The target was a phage head-tail adapter protein.

Target sequence: MAGINRTKISEKLYKQLDKKGLLKEIKILRIGKNAYKEKLNDLYVCTVKGFYYRKETRINISATESATLNSNYSERVLIIYDEESKKIKQDDYFTLAETKYKIIDTGNAENIIYDMQLDRS

Starting minibinder sequence: DEDEELKRRQMREFRRKLAENKKFSEEEKEEKYREFKEFAREINITNPKSMETILEAFMRALFSNQ

This is the structural model for those sequences.
Amino acid sequence: MAGINRTKISEKLYKQLDKKGLLKEIKILRIGKNAYKEKLNDLYVCTVKGFYYRKETRINISATESATLNSNYSERVLIIYDEESKKIKQDDYFTLAETKYKIIDTGNAENIIYDMQLDRS
Amino acid sequence: DEDEELKRRQMREFRRKLAENKKFSEEEKEEKYREFKEFAREINITNPKSMETILEAFMRALFSNQ
Repeated sequence: MAGINRTKISEKLYKQLDKKGLLKEIKILRIGKNAYKEKLNDLYVCTVKGFYYRKETRINISATESATLNSNYSERVLIIYDEESKKIKQDDYFTLAETKYKIIDTGNAENIIYDMQLDRS
Repeated sequence: DEDEELKRRQMREFRRKLAENKKFSEEEKEEKYREFKEFAREINITNPKSMETILEAFMRALFSNQ
């Protein structure tokens, strides 16, 4: 088999995360809207196992806005891409550890994982 | 060939992060390096950005203990 072996890759990553107890159950919801775009009740999308983490974004300190700390970070959730998680779309949301997160980018990596960028709201 | 260069760069970064880590024993560092090397060897992803993302995800999993 010469093609990309997506399932093997995702399973190996999942096994590492699961072995270390890093996966949390995450219930994904979506804002329902009618034809007038009025907000309705939340829609259930799917439930996934995800690894929440923070990723430091690189900032060149040599440019020196000097007294300020020159690092940013993004909050992310890593999940395996599968038949359930592929239902997730931008602007879906969830609550983890009493904080509500909106998914601003699913971060799809060749349908192997979603490395999702989050925003608190 | 570009895929192999990306893998080598990621391996160097992983080794650097292991060397800087003060929490893992030398035995643990050797095991984690071996696991990452085997994982990187198995990947045949054509998109460089996706390959980098997946390698970084695995690296992150190896460093995390929560």

All structures and outcomes below were computed predictions, and none was confirmed by experiment.

## Variant 1: position 42

With E to D at position 42, the binder was predicted to perform like the starting design. Both side chains formed a salt bridge from binder helix 2 to target K12, suggesting that the shorter acid still reached its partner. The replacement was not kept.

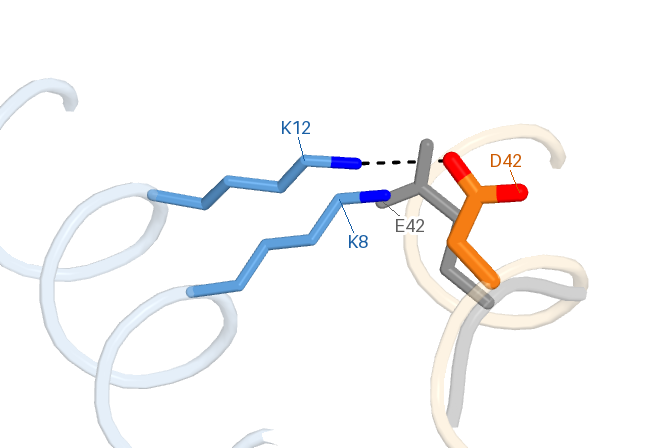
E to D at position 42, with the old side chain in gray, the new one in orange, and target K8 and K12 in blue. Dashes in these pictures mark polar contacts in a single prediction; the text goes by what most predictions agree on, which may be fewer bonds.

## Variant 2: positions 43 and 58

For this binder, I to V at position 43 with F to M at position 58 helped predicted binding. V43 in helix 2 still lay against target I9. In helix 3, M58 retained the phenylalanine's contacts with target L13 and Q16, but not K12. Flexible methionine may have fitted the target helix more easily than a rigid ring, although neither replacement was tested alone. Both were carried forward.

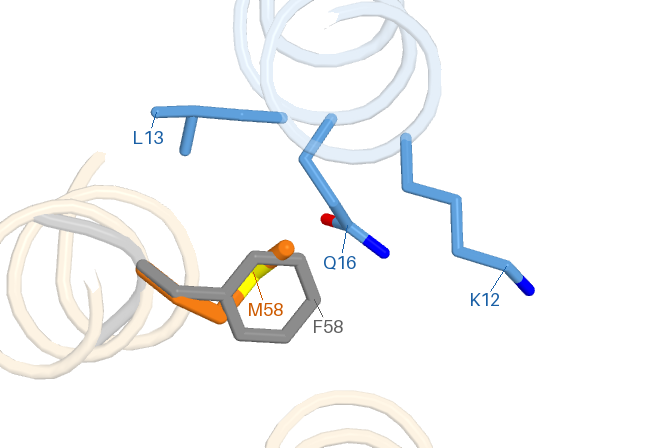
F to M at position 58, beside target K12, L13 and Q16.

## Variant 3: positions 50 and 62

Per the model, S to T at position 50 with L to R at position 62 probably impaired recognition of the target. Both helix 3 positions kept their target partners: A109 and E110 for T50, Q16 and K20 for R62. The arginine even added a hydrogen bond to Q16, so the contacts did not readily explain the decline. The pair was dropped.

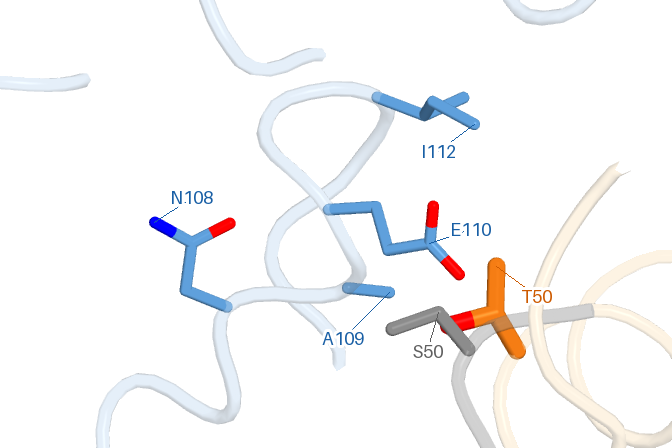
S to T at position 50, near target N108, A109, E110 and I112.

## Variant 4: position 61

The computed effect of A to I at position 61, relative to the best design so far, was to improve binding. In helix 3, alanine had touched target L17 and made a backbone hydrogen bond to K20. Isoleucine lacked that bond but rested against target Q16, L17, K20 and L78, probably filling nonpolar space between the target's helix and strand. I61 was retained.

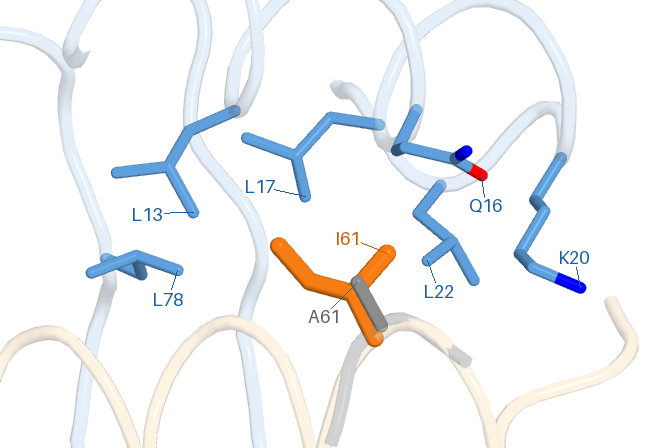
A to I at position 61, among target Q16, L17, K20 and L78.

## Variant 5: positions 42 and 46

Assessed with E to D at position 42 and T to L at position 46, the binder was predicted to match the best design so far. D42 paired with target K8 as well as K12. Loop residue 46, previously just grazing target I4, now met I9, E110 and I112. Binder I45 lost target E110 and I112, however, possibly cancelling the gain. Neither replacement was adopted.

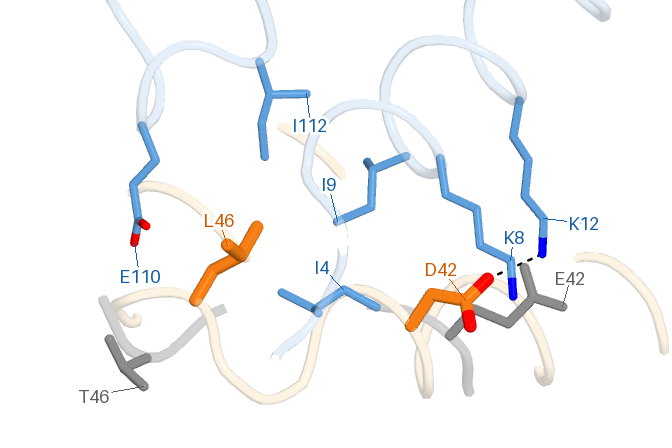
E to D at position 42 and T to L at position 46, with target K8, I9, K12, E110 and I112.

## Variant 6: positions 50, 61, 62 and 64

Together, S to G at position 50, I to Y at position 61, L to M at position 62 and S to R at position 64 greatly hindered predicted binding. The binder could not be placed reliably, leaving its new contacts unknown. Tyrosine might have crowded the space by target L17, and glycine might have loosened helix 3, but no cause was isolated. The variant was discarded.

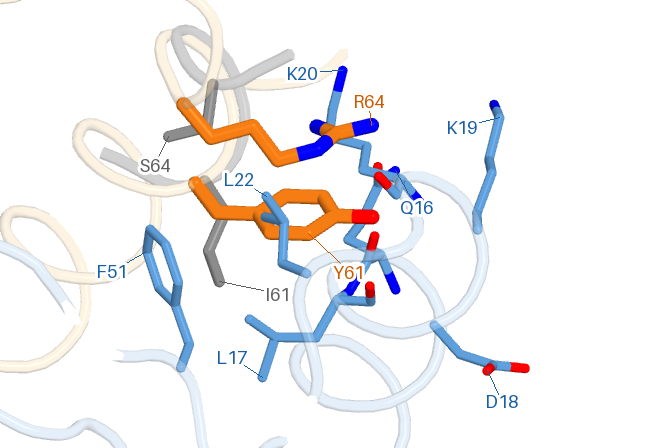
I to Y at position 61 and S to R at position 64, overlaid on the earlier design's pose near target L17, K20 and L22.

## Variant 7: position 57

According to the model, A to R at position 57 probably weakened recognition. Arginine kept this helix 3 position's contact with target L78 and added a hydrogen bond to Y53 and a salt bridge to D115. It also brought positive charge close to target K55 and R76, while binder T53 lost target A109. In this background those costs may have outweighed the new bonds, and alanine stayed.

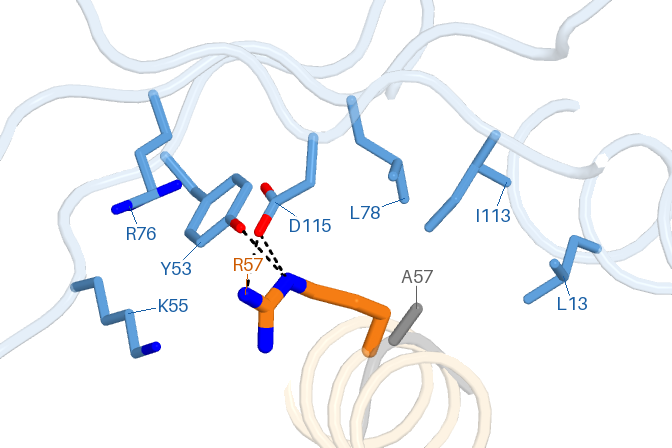
A to R at position 57, with target Y53, K55, R76, L78 and D115.

## Variant 8: positions 61 and 66

The modelled effect of I to V at position 61 with Q to L at position 66 was to reduce binding. Valine still met target Q16, L17 and K20 but fell short of L78. The binder's terminal residue lost its faint contact with target K20, G21 and L22. Poorer filling at position 61 was a plausible but unproven cause. Neither replacement was kept.

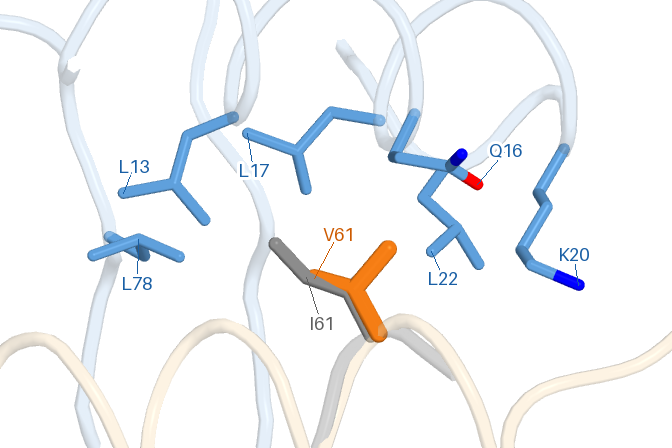
I to V at position 61, among target Q16, L17, K20 and L78.

## Variant 9: positions 43, 50, 58 and 60

With V to Y at position 43, S to N at position 50, M to Y at position 58 and R to M at position 60, the binder was predicted to fall far below the best design so far. No dependable arrangement of the complex emerged. Tyrosines may have been too bulky beside target I9 and L13, but the four effects could not be separated. All were dropped.

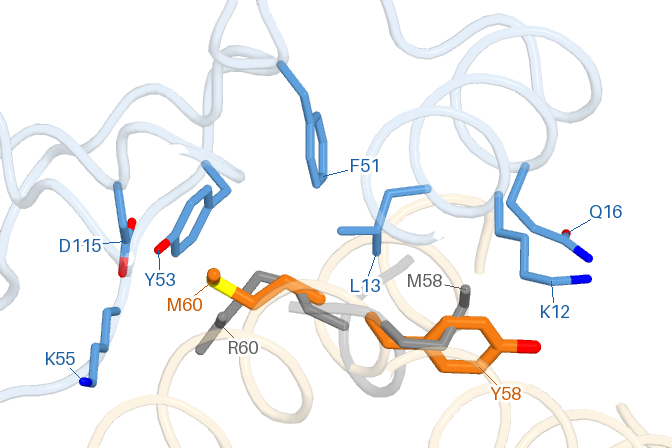
R to M at position 60 and M to Y at position 58, superimposed on the earlier design's pose near target L13, Q16, F51 and Y53.

## Variant 10: position 46

On its own, T to L at position 46 was neutral for predicted binding. Where threonine had only brushed target I4, leucine lay against I4, E110 and I112, and binder N47 gained hydrogen bonds to E110. Binder I45 again lost target E110 and I112, suggesting that the adjacent loop residues competed for one surface. T46 remained.

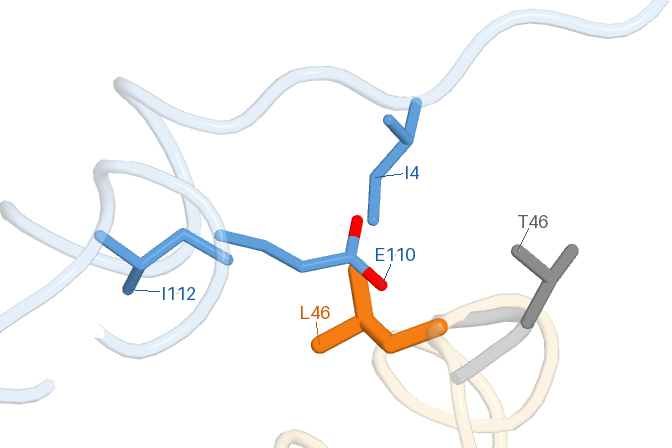
T to L at position 46, beside target I4, E110 and I112.

## Variant 11: position 30

Per the model, E to R at position 30 probably left recognition intact. This helix 2 residue made no persistent contact with the target in either form, which likely explained why reversing its charge mattered so little. The replacement was not carried forward.

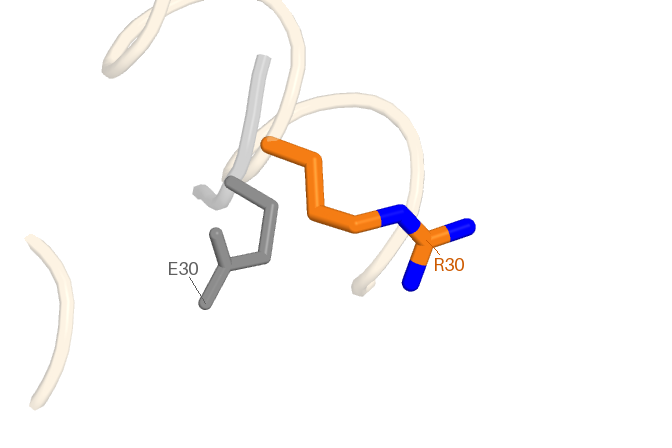
E to R at position 30, with no target residue near enough to be drawn.

## Variant 12: position 60

Relative to the best design so far, R to Y at position 60 did essentially nothing to computed binding. Arginine in helix 3 had rested against target F51 and Y53. Tyrosine met Y53 and K55 instead and hydrogen-bonded to the backbone of target E56. Either large side chain appeared able to cover this strand, and R60 stayed.

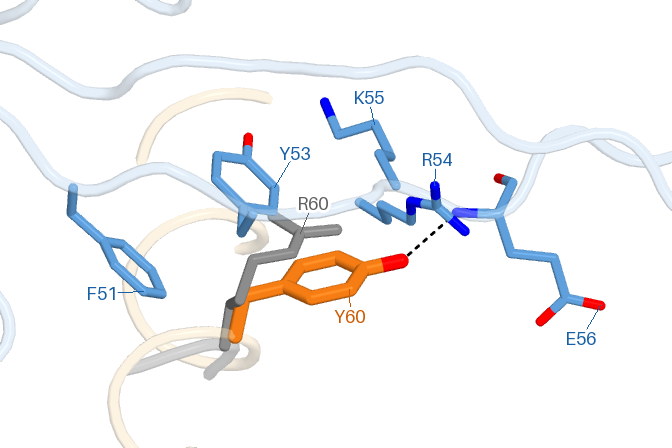
R to Y at position 60, along target F51, Y53, K55 and E56.

## Variant 13: position 61

When I to H at position 61 was assessed, the binder was predicted to underperform the best design so far by a wide margin. Isoleucine had contacted target Q16, L17, K20 and L78, whereas the histidine variant could not be positioned with confidence. A polar, flat ring probably suited this largely nonpolar site poorly. I61 was kept.

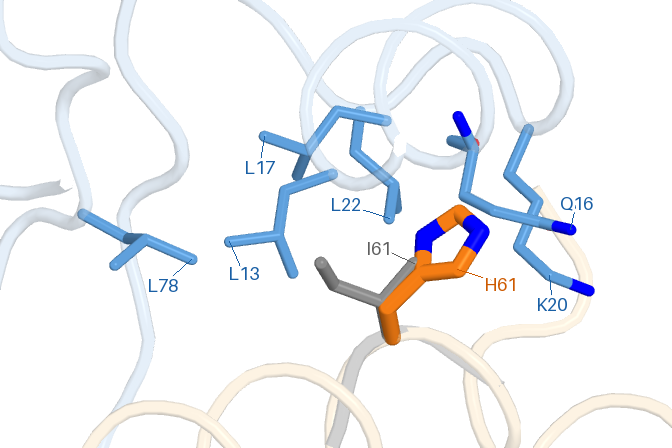
I to H at position 61, overlaid on the earlier design's pose among target L13, L17, L22 and L78.

## Variant 14: positions 11 and 47

For this binder, M to I at position 11 with N to S at position 47 was predicted to be binding-neutral. Position 11 in helix 1 had no lasting target contact either way. In the loop, serine turned a marginal contact with target E110 into a closer one with a backbone hydrogen bond, without evident benefit. Neither replacement was adopted.

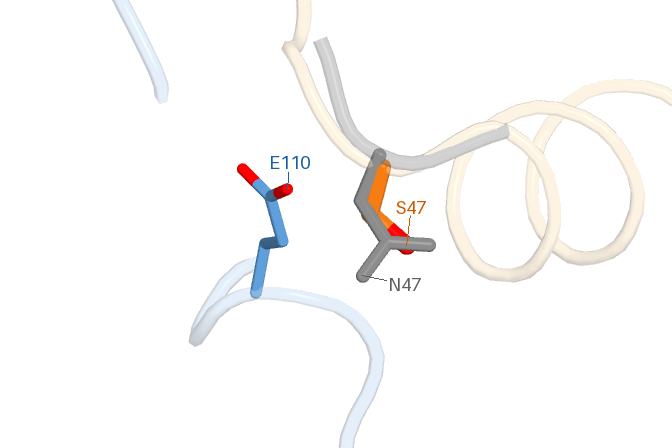
N to S at position 47, next to target E110.

## Variant 15: positions 42, 45, 46 and 57

In the model, E to D at position 42, I to G at position 45, T to L at position 46 and A to R at position 57 together probably enhanced recognition. D42 formed salt bridges with target K8 and K12. L46 took over the patch of target I4, E110 and I112 that G45 had largely vacated. R57 again bonded to target Y53 and D115, close to K55 and R76. Elsewhere, binder E38 gained a salt bridge to target K12, and binder N47 hydrogen-bonded to target E110.

Only the glycine had not been tried before. It may have relieved competition with L46 or let the loop settle, but it was never tested alone. All four replacements were carried forward.

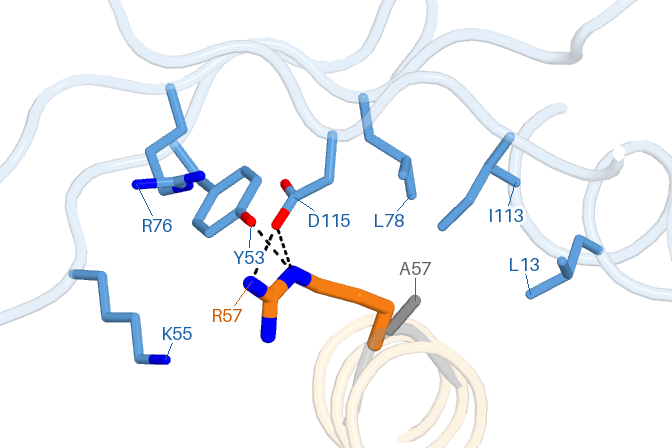
A to R at position 57 in the combined variant, with target Y53, K55, R76, L78 and D115.

## Variant 16: position 57

The reversal, R to A at position 57, had essentially no effect on predicted binding. Alanine gave up the bonds to target Y53 and D115 but kept L78 and removed the positive charge near K55 and R76. Binder T53 regained target A109, and binder I61 regained target L78. Arginine therefore seemed unnecessary for the preceding gain, though it remained in the best design so far.

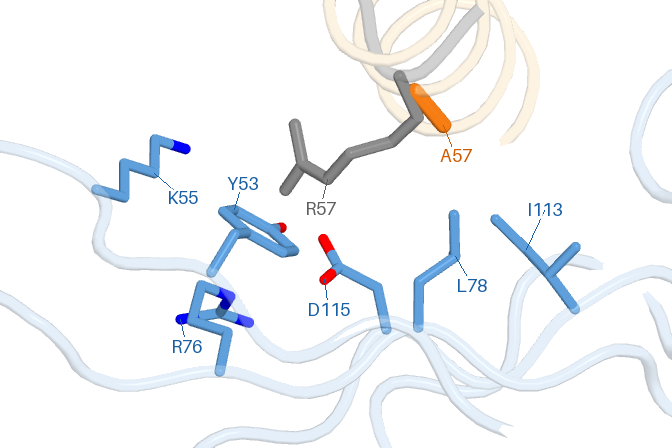
R to A at position 57, near target Y53, L78 and D115.

## Variant 17: positions 50 and 62

With S to W at position 50 and L to R at position 62, the binder was predicted to perform far worse than the best design so far. Both positions kept their target partners, but binder N47 loosened its hold on target E110, and binder T53 lost target D115. The bulky tryptophan may have disturbed its neighbors, although R62 could also have contributed. The pair was rejected.

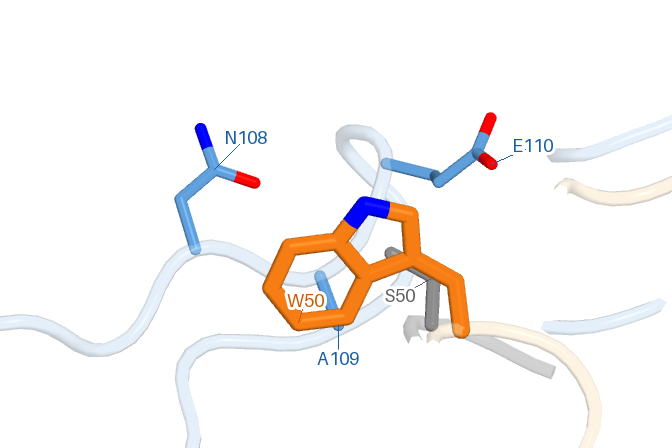
S to W at position 50, beside target N108, A109 and E110.

## Variant 18: positions 38 and 47

Combining E to K at position 38 with N to L at position 47 severely hindered modelled binding. No trustworthy placement was obtained. Binder E38 had paired with target K12, which lysine would be expected to repel, and binder N47 had made a side-chain hydrogen bond to target E110, which leucine could not supply. Either change might have contributed, and neither was kept.

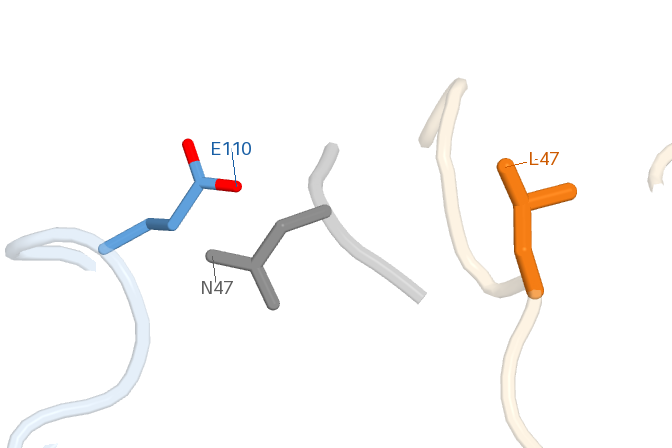
N to L at position 47, laid over the earlier design's pose beside target E110.

## Variant 19: positions 60 and 64

Per the model, R to V at position 60 with S to D at position 64 probably impaired recognition. Valine lost the arginine's contact with target Y53 and only skimmed F51, while loop residue D64 preserved the serine's contacts with target K20 and L22. Reduced coverage of the strand was the more visible explanation, though it was not isolated. Both replacements were dropped.

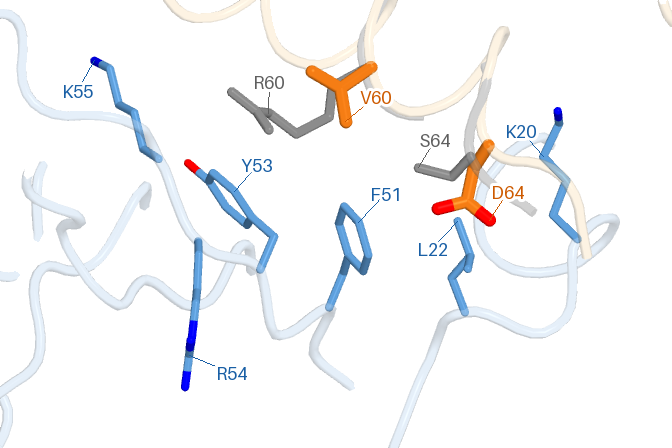
S to D at position 64 and R to V at position 60, with target K20, L22, F51 and Y53.

## Final design and target preferences

Variant 15 was the best design overall, with a confidently modelled interface and predicted binding far better than that of the starting design. It carried D42, V43, G45, L46, R57, M58 and I61.

Final sequence: DEDEELKRRQMREFRRKLAENKKFSEEEKEEKYREFKEFARDVNGLNPKSMETILERMMRILFSNQ

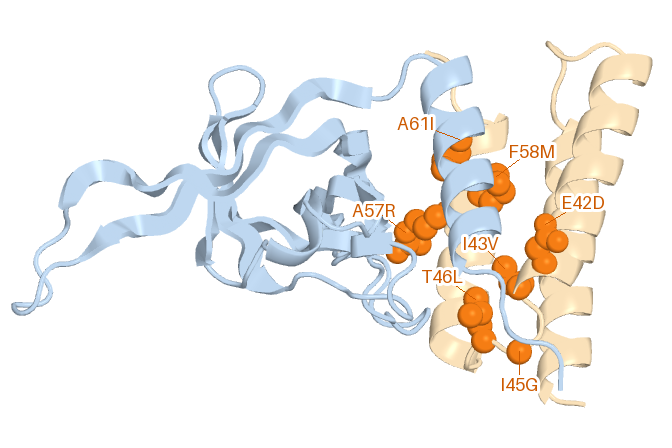
The final complex, with the target in pale blue, the binder in pale orange and side chains that differ from the start as orange spheres.

The predictions favored nonpolar binder side chains along the target helix bearing I9, L13 and L17. Isoleucine at position 61 had the clearest support, while V43 and M58 helped as a pair. Binder F39 on this helix and I54 against target A109, I112 and I113 also formed part of the interface but were never varied.

Around this core, the favored design placed acids at positions 38 and 42, facing the target's K8 and K12 patch. Its loop combined glycine at 45, leucine at 46 and a polar residue at 47 beside target E110. Position 60 accepted a large side chain, arginine or tyrosine, against target Y53. Alanine sufficed at 57, where arginine's extra bonds brought no predicted advantage.

The predictions argued most directly against histidine at 61. On weaker evidence from combined replacements, they also disfavored tyrosine or valine there, any tested departure from serine at 50, tyrosine at 43 or 58, lysine at 38, leucine at 47, valine at 60 and arginine at 62.